Designing a minibinder for a surface-adhesin protein E-like domain

How do you fit a small bundle of helices against a surface that is partly greasy, partly charged and largely made of loops? Every polar group you cover loses its water and needs a new partner, while every nonpolar patch needs a matching shape. That is the problem posed by our target, a surface-adhesin protein E-like domain-containing protein from Betaproteobacteria. All the structures and outcomes here are computed predictions, and none is a laboratory measurement.

Here is the target: MKLAIPLLAALLALTGCASTGTMPAGANSNKSQPQVVIRPQPQTRPSTTANAEWVILGVSPNGNILHEIDKLSIRHKGNLVLFRDRKTIFNPKKENFLSTPPHKQSINSWEVDCVASTFRLAAMQLLDENGREILSRTYNDSEIRPMPVVRQSASFQQVDYVCKQALAT

And here is the starting binder, 63 residues long: DLIDRIEALIVDEPENEEELEELEELIEAFRESKGEPLGWQIELYQEAKELAEIVRAKLAAAQ

Co-folded model of the target and the binder:
Amino acid sequence: MKLAIPLLAALLALTGCASTGTMPAGANSNKSQPQVVIRPQPQTRPSTTANAEWVILGVSPNGNILHEIDKLSIRHKGNLVLFRDRKTIFNPKKENFLSTPPHKQSINSWEVDCVASTFRLAAMQLLDENGREILSRTYNDSEIRPMPVVRQSASFQQVDYVCKQALAT
Amino acid sequence: DLIDRIEALIVDEPENEEELEELEELIEAFRESKGEPLGWQIELYQEAKELAEIVRAKLAAAQ
């Protein structure tokens, strides 16, 4: 008949508080914690990313590393395509680092041979959890070695992306 | 040597558990062969790790 909607409203003068006040007020309060310590980007430091356009290409197979390319960094150098990437490690304690210090994020400069499908690291910057630089290296020509790319890796997706972008220019 | 074998496994990817375990052992040996890391060493290590993760997922999905 009449769904007692008016009676429910009148009967629940207390429900104005009860239907919302008793349940997850504490849960909402958890979300109201000030984000004053949350920095929007850990790489606001002099990584030259101020004018970057980061494109997400994927996550590593173990789900622990986010791979991004700076679309605005893509350029030609002879037969090579240059670009910058950013790797963000969700849980650094789950990674076995080669001789590098543990880090939260890396920003790397790459040189790609789109014909040979090889790539090489020209520069590397490691950042801590607060976006502060831990280590920065630039490699000279004697330290740079072309490396094959694993076909299903995030690196392959980066090579594929930048090589297609280079063809558009 | 260690580096040559890792690169061969990147090009001709492991297809079974035995080859995957070989790759994983080579990765650990590479990490333990300390010295000043060069750019290609850092990247080779990362590529080998990702390959192992990819192959393990493929073998798990196959069976």

On the target, strands supply W110, F119 and L121, and loops supply N96 to T100, E143 to A154, and P61 and N62. The binder lays its third helix across this site, with the other two helices adding contacts. We compare each mutant with the template, meaning the best design so far.

We begin with Q to F at position 41 and E to K at position 50, which make predicted binding weaker. In the third helix, Q41 only grazes the target's L98, while E50 rests against target S153 and hydrogen-bonds to the backbone of A154. Lysine could not replace glutamate as an acceptor there, but this mutant cannot be placed reliably on the target, so that explanation is a guess. We keep the starting design.

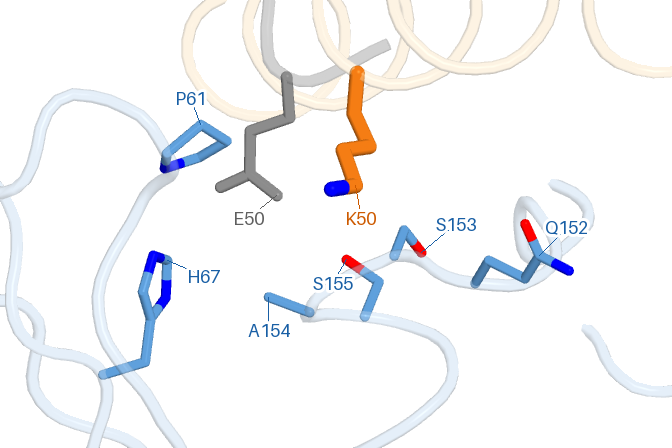
E to K at position 50 near target S153 and A154, with the old side chain gray, the new one orange and target residues blue. Each close-up shows one of several predicted models, with close polar atoms joined by dashes; the text counts only contacts that most of the models share.

Now take R to Y at position 31, W to Y at position 40 and E to M at position 43. What they do, basically, is boost predicted binding. Residue 43 gives up a salt bridge to target K87, but as methionine it reaches beyond W110 to the target's F119, R120, L121 and M147. Y40 still lies against target R145 and M147, and Y31, in the second helix, keeps target N96 while trading L98 for F97. A flexible, nonpolar chain plausibly suits that greasy patch, though we cannot divide the credit. All three enter the template.

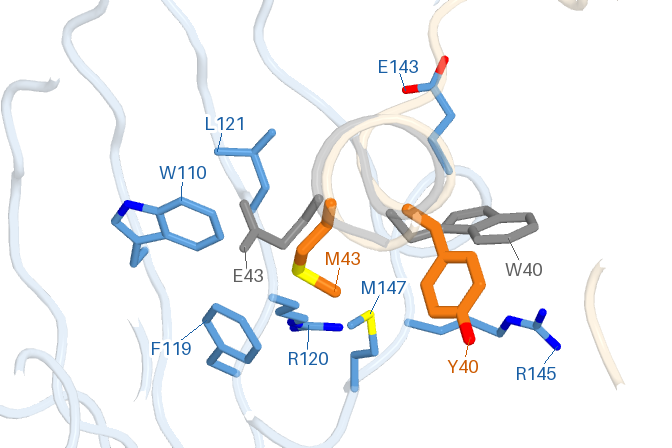
E to M at position 43 and W to Y at position 40, with target W110, F119, R145 and M147.

The mutant with G to P at position 39 behaves in the model as an improved binder. Glycine, near the start of the third helix, hardly reaches the target's L121, Y139, E143 and I144, whereas the proline ring nestles against them. Proline probably adds buried surface and may also steady the helix's first turn. We carry it forward.

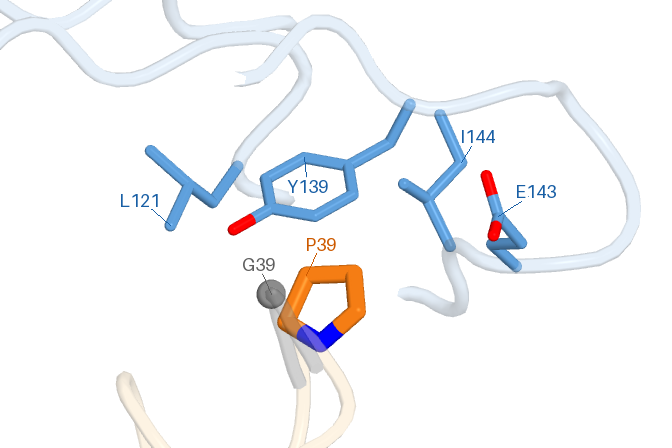
G to P at position 39, with target L121, Y139, E143 and I144.

For M to I at position 43 with L to Q at position 44, computed binding is essentially unaltered. Isoleucine loses target R120 but keeps the hydrophobic partners, and glutamine meets target M147 as leucine does. The binder's first helix gains contacts while others lapse, perhaps evening things out. The template stays.

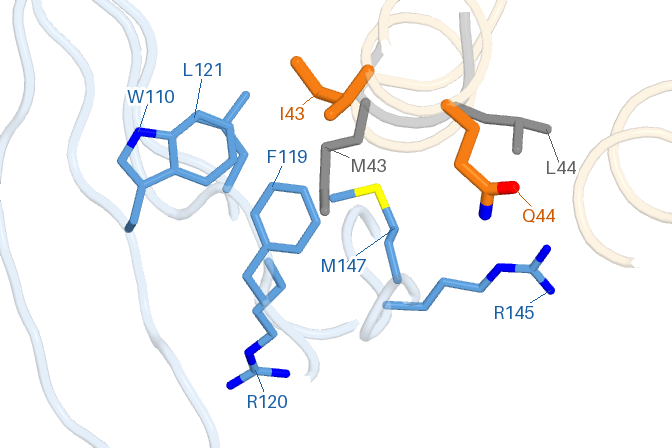
M to I at position 43 and L to Q at position 44, with target W110, F119 and M147.

With F to L at position 30 and E to Q at position 53, predicted affinity is higher than the template's. Leucine, in the second helix, preserves the contact with target L98. Q53 remains against target P61 and N62, but its hydrogen bond now goes to the backbone of N62. An amide can donate as well as accept, which may suit this loop, although either change could be responsible. We keep both.

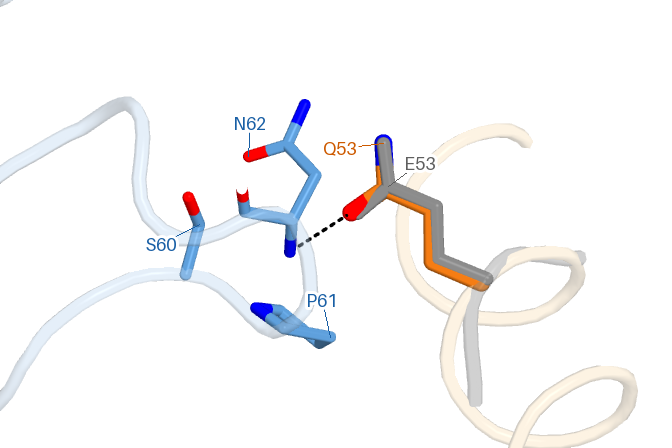
E to Q at position 53, with target S60, P61 and N62.

In the binder's loops, E to P at position 13 and P to H at position 37 make modelled binding stronger. Histidine stays against target L98 and S99 and adds hydrogen bonds to S99 through both backbone and side chain, offering donors that proline lacks. Residue 13 has no lasting contact in either form, so any contribution may come from stiffening its loop. Both join the template.

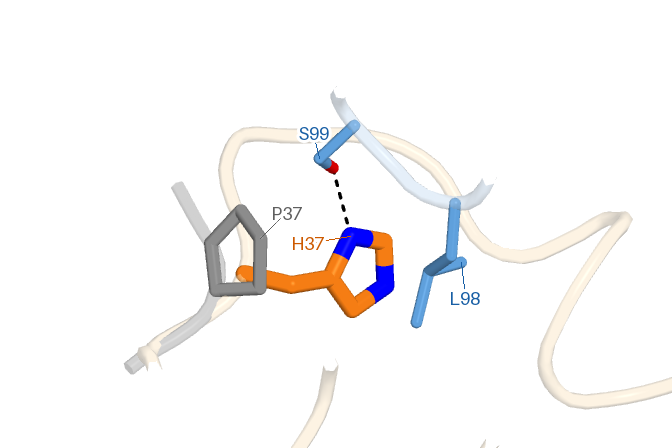
P to H at position 37, with target L98 and S99.

What L to A at position 30 and L to R at position 51 do is reduce predicted binding. Alanine scarcely reaches target L98. Arginine leaves the nonpolar contact with target V150 for a hydrogen bond to the backbone of R151, and the whole binder shifts. The new bond apparently does not repay the lost packing, and we keep neither change.

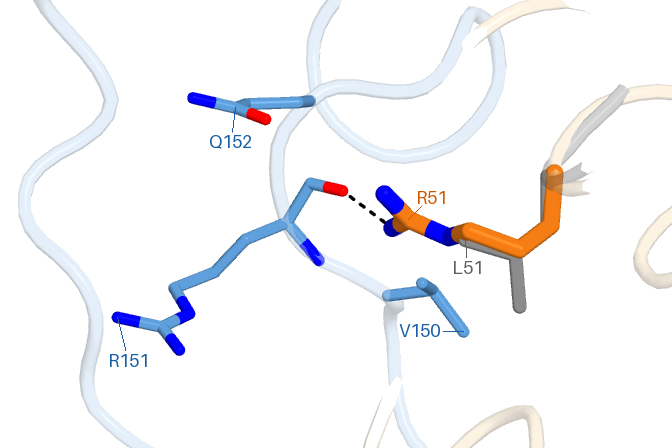
L to R at position 51, with target V150, R151 and Q152.

The mutant with P to D at position 39 and Y to V at position 45 behaves as a severely compromised binder in the prediction. Aspartate forms a salt bridge with target R137 and a hydrogen bond with Y139, but lets go of E143 and I144. Valine keeps target L98 and loses N96. So attractive new polar contacts can accompany a large loss, perhaps because two well-fitting rings are gone.

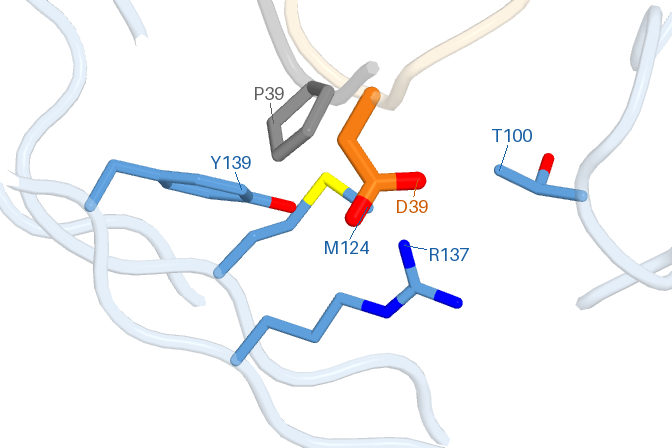
P to D at position 39, with the old binder laid onto the new pose beside target R137 and Y139.

For Y to F at position 45 with E to K at position 47, we compute far weaker binding. Phenylalanine retains target N96 and L98. E47 lies against target F119 and M147 and hydrogen-bonds to S155; lysine keeps a bond to S155 but brings positive charge close to the target's K87. Repulsion is a likely cause, though the missing tyrosine hydroxyl may matter too.

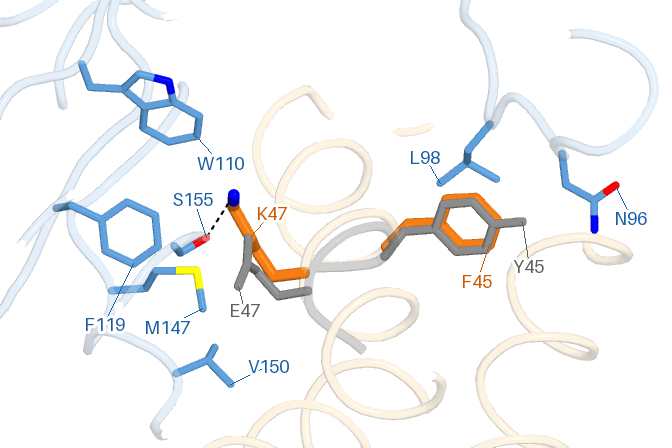
E to K at position 47 and Y to F at position 45, with target N96, L98, F119 and S155.

With I to V at position 10, H to V at position 37 and M to V at position 43, expected affinity is similar to the template's. V10, in the first helix, still meets target V150, and V43 still covers the patch around target W110. V37 loses the hydrogen bonds to target S99, so these seem dispensable here, unless something else compensates. We leave the template alone.

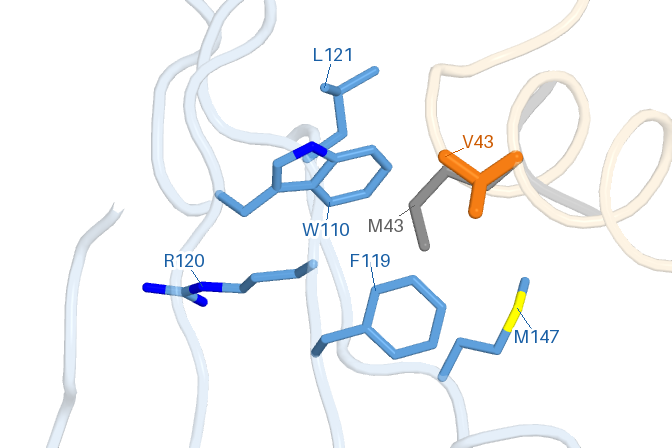
M to V at position 43, with target W110, F119, L121 and M147.

On its own, Q to V at position 41 makes predicted binding no different to speak of. Either side chain merely brushes target L98, so there seems little to gain or lose, and glutamine stays.

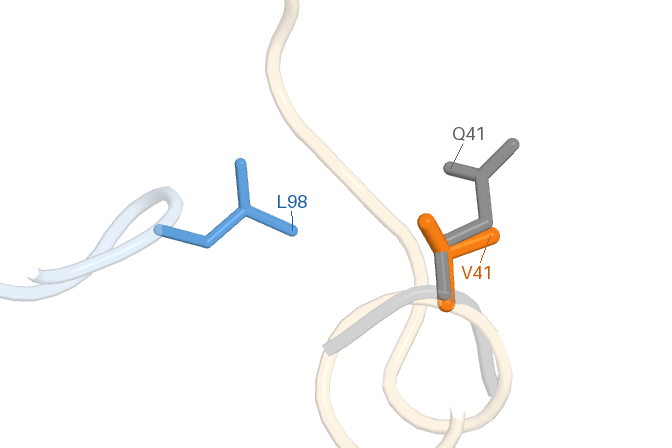
Q to V at position 41, with target L98.

Consider Y to D at position 40 with E to V at position 50. Their basic effect is to reduce modelled binding. Aspartate finds target I144 and the backbone of R145, but gives up the ring's broad contact with R145 and M147. Valine cannot hydrogen-bond to the backbone of target A154 and only skims S153. Either loss could explain the result.

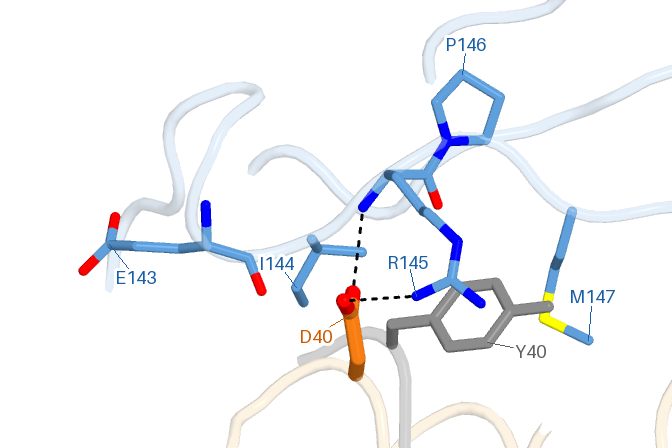
Y to D at position 40, with target I144, R145 and M147.

The mutant with just Y to R at position 45 is predicted to behave as a badly compromised binder. Arginine leaves target N96 and L98 for S99, and the binder's L30 and H37 lose their hold on L98 as well. Here we can assign a large effect to one position. The aromatic ring probably seats this target loop against several binder residues at once.

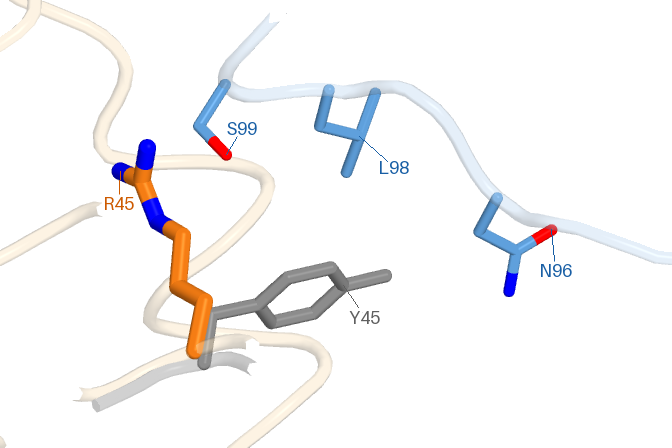
Y to R at position 45, with target N96, L98 and S99.

For I to M at position 42, computed binding is about the same. The side chain exchanges target T100 for M124, apparently an even trade, and we retain isoleucine.

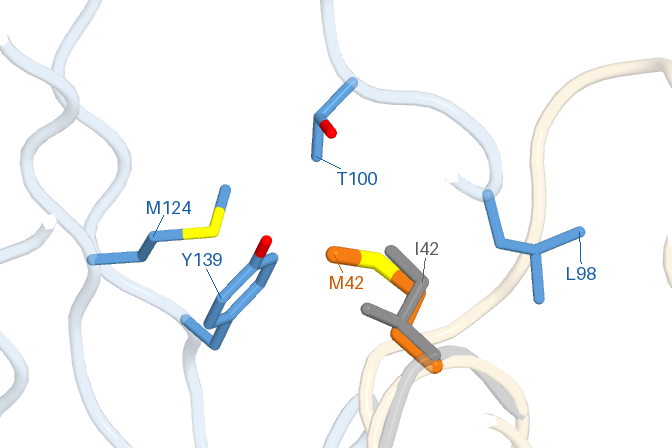
I to M at position 42, with target T100 and M124.

With E to N at position 47, predicted affinity is lower than the template's. The shorter, neutral side chain touches target M147 and V150, but loses F119 and the hydrogen bond to S155. This suggests that glutamate's reach, its charge or both are useful.

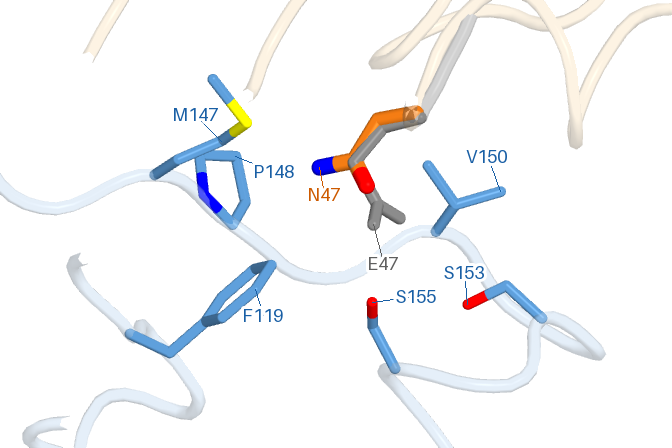
E to N at position 47, with target F119, M147, V150 and S155.

P to A at position 39 makes modelled binding weaker. Alanine holds on to target Y139 but misses E143 and I144. Together with the glycine comparison, this points to proline's shape or rigidity as something a methyl group cannot supply.

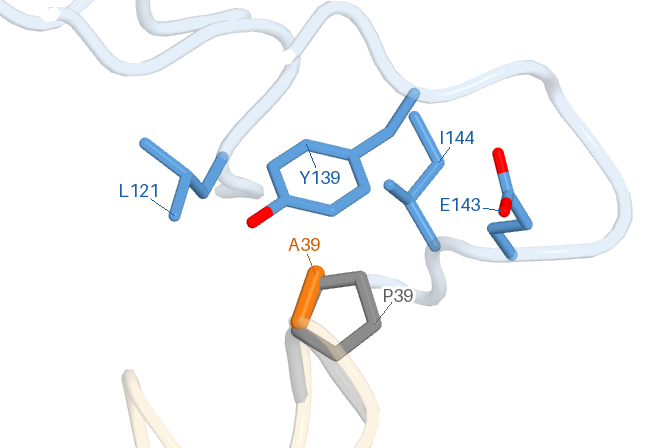
P to A at position 39, with target Y139, E143 and I144.

What E to Q at position 47 and L to F at position 51 do is reduce expected binding. Phenylalanine keeps target V150. Glutamine preserves the hydrogen bond to target S155 but loses F119 and M147, and the binder's E50 comes away from target A154. The bond to S155 therefore seems insufficient by itself, although the bulkier residue 51 may share the blame.

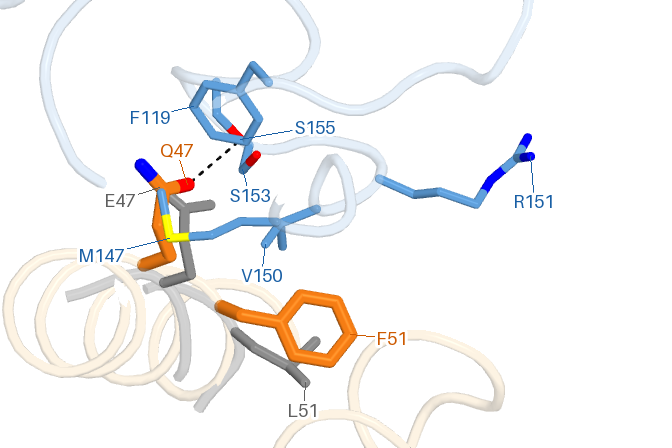
E to Q at position 47 and L to F at position 51, with target F119, M147, V150 and S155.

The mutant with E to N at position 36 and E to R at position 47 behaves in the model as a compromised binder. Loop residue 36 loses only a glancing contact with target S99. Arginine still lies against target F119 and M147, but lacks the bond to S155 and, like lysine, sits near the target's K87. Again we suspect repulsion, and the template stands.

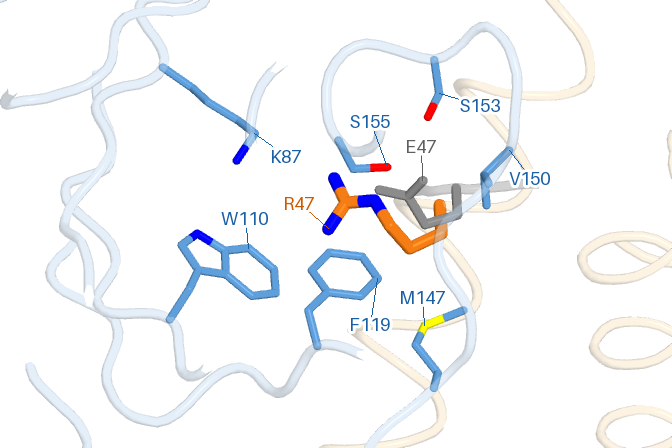
E to R at position 47, with target K87, F119, M147 and S155.

With L to N at position 51 and A to K at position 57, predicted affinity is higher than the template's. Asparagine leaves target V150 for S153 and hydrogen-bonds to the backbone of A154, while lysine reaches target P61, which alanine does not. The binder's E47 loses target F119 but gains bonds to the backbone of A154 and S155. A compact amide may fit this polar network in a way the long arginine does not, though K57 could also contribute. We adopt both.

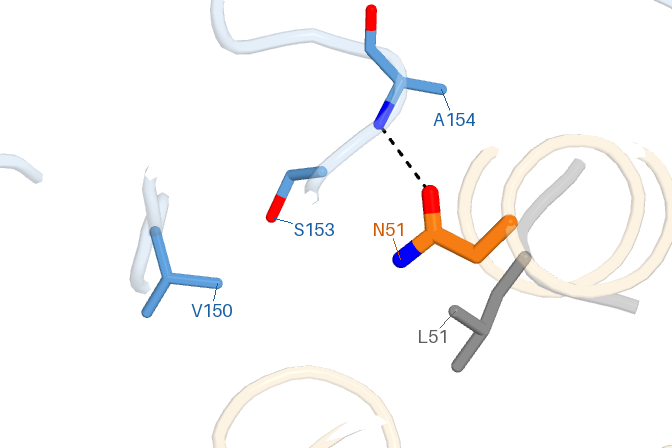
L to N at position 51, with target V150, S153 and A154.

That mutant is our best design overall. Its interface is modelled with confidence, and it is predicted to bind far better than the starting design.

Here is its sequence: DLIDRIEALIVDPPENEEELEELEELIEALYESKGEHLPYQIMLYQEAKENAQIVRKKLAAAQ

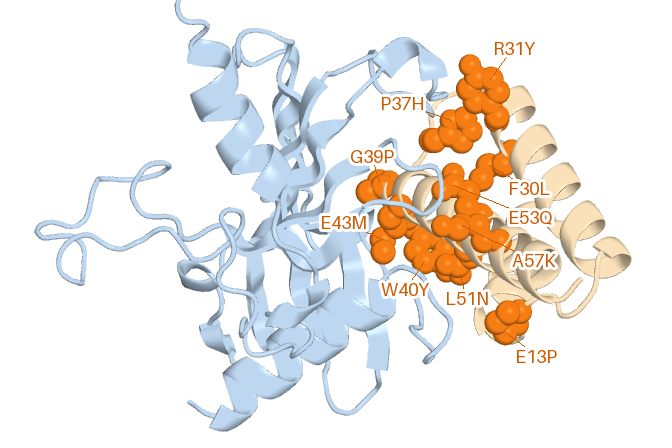
The whole final complex, with the target pale blue, the binder pale orange and side chains that differ from the start as orange spheres.

So what does this target want? The predictions most clearly favor three residues in the binder's third helix, each tested alone: proline at 39 against target Y139, E143 and I144, tyrosine at 45 across target N96 and L98, and glutamate at 47 reaching target S155. They also favor a nonpolar side chain at 43 over target W110 and F119, where mutants bearing methionine, isoleucine or valine fare similarly.

From changes made in groups, and so less certainly, they favor an aromatic ring at 40, glutamate at 50, leucine at 30, and amides at 51 and 53 that pair with the target's loop backbone. The binder's P13, Y31, H37 and K57 belong to favorable combinations, with their separate worth unknown, while positions 41 and 42 show some tolerance.

The predictions argue against positive charge at 47 near target K87, against shortening or neutralizing that glutamate, and against giving up the rings at 39 and 45, even for a new salt bridge. The binder they favor keeps the greasy patches covered and offers well-placed hydrogen-bonding partners to the loops around them.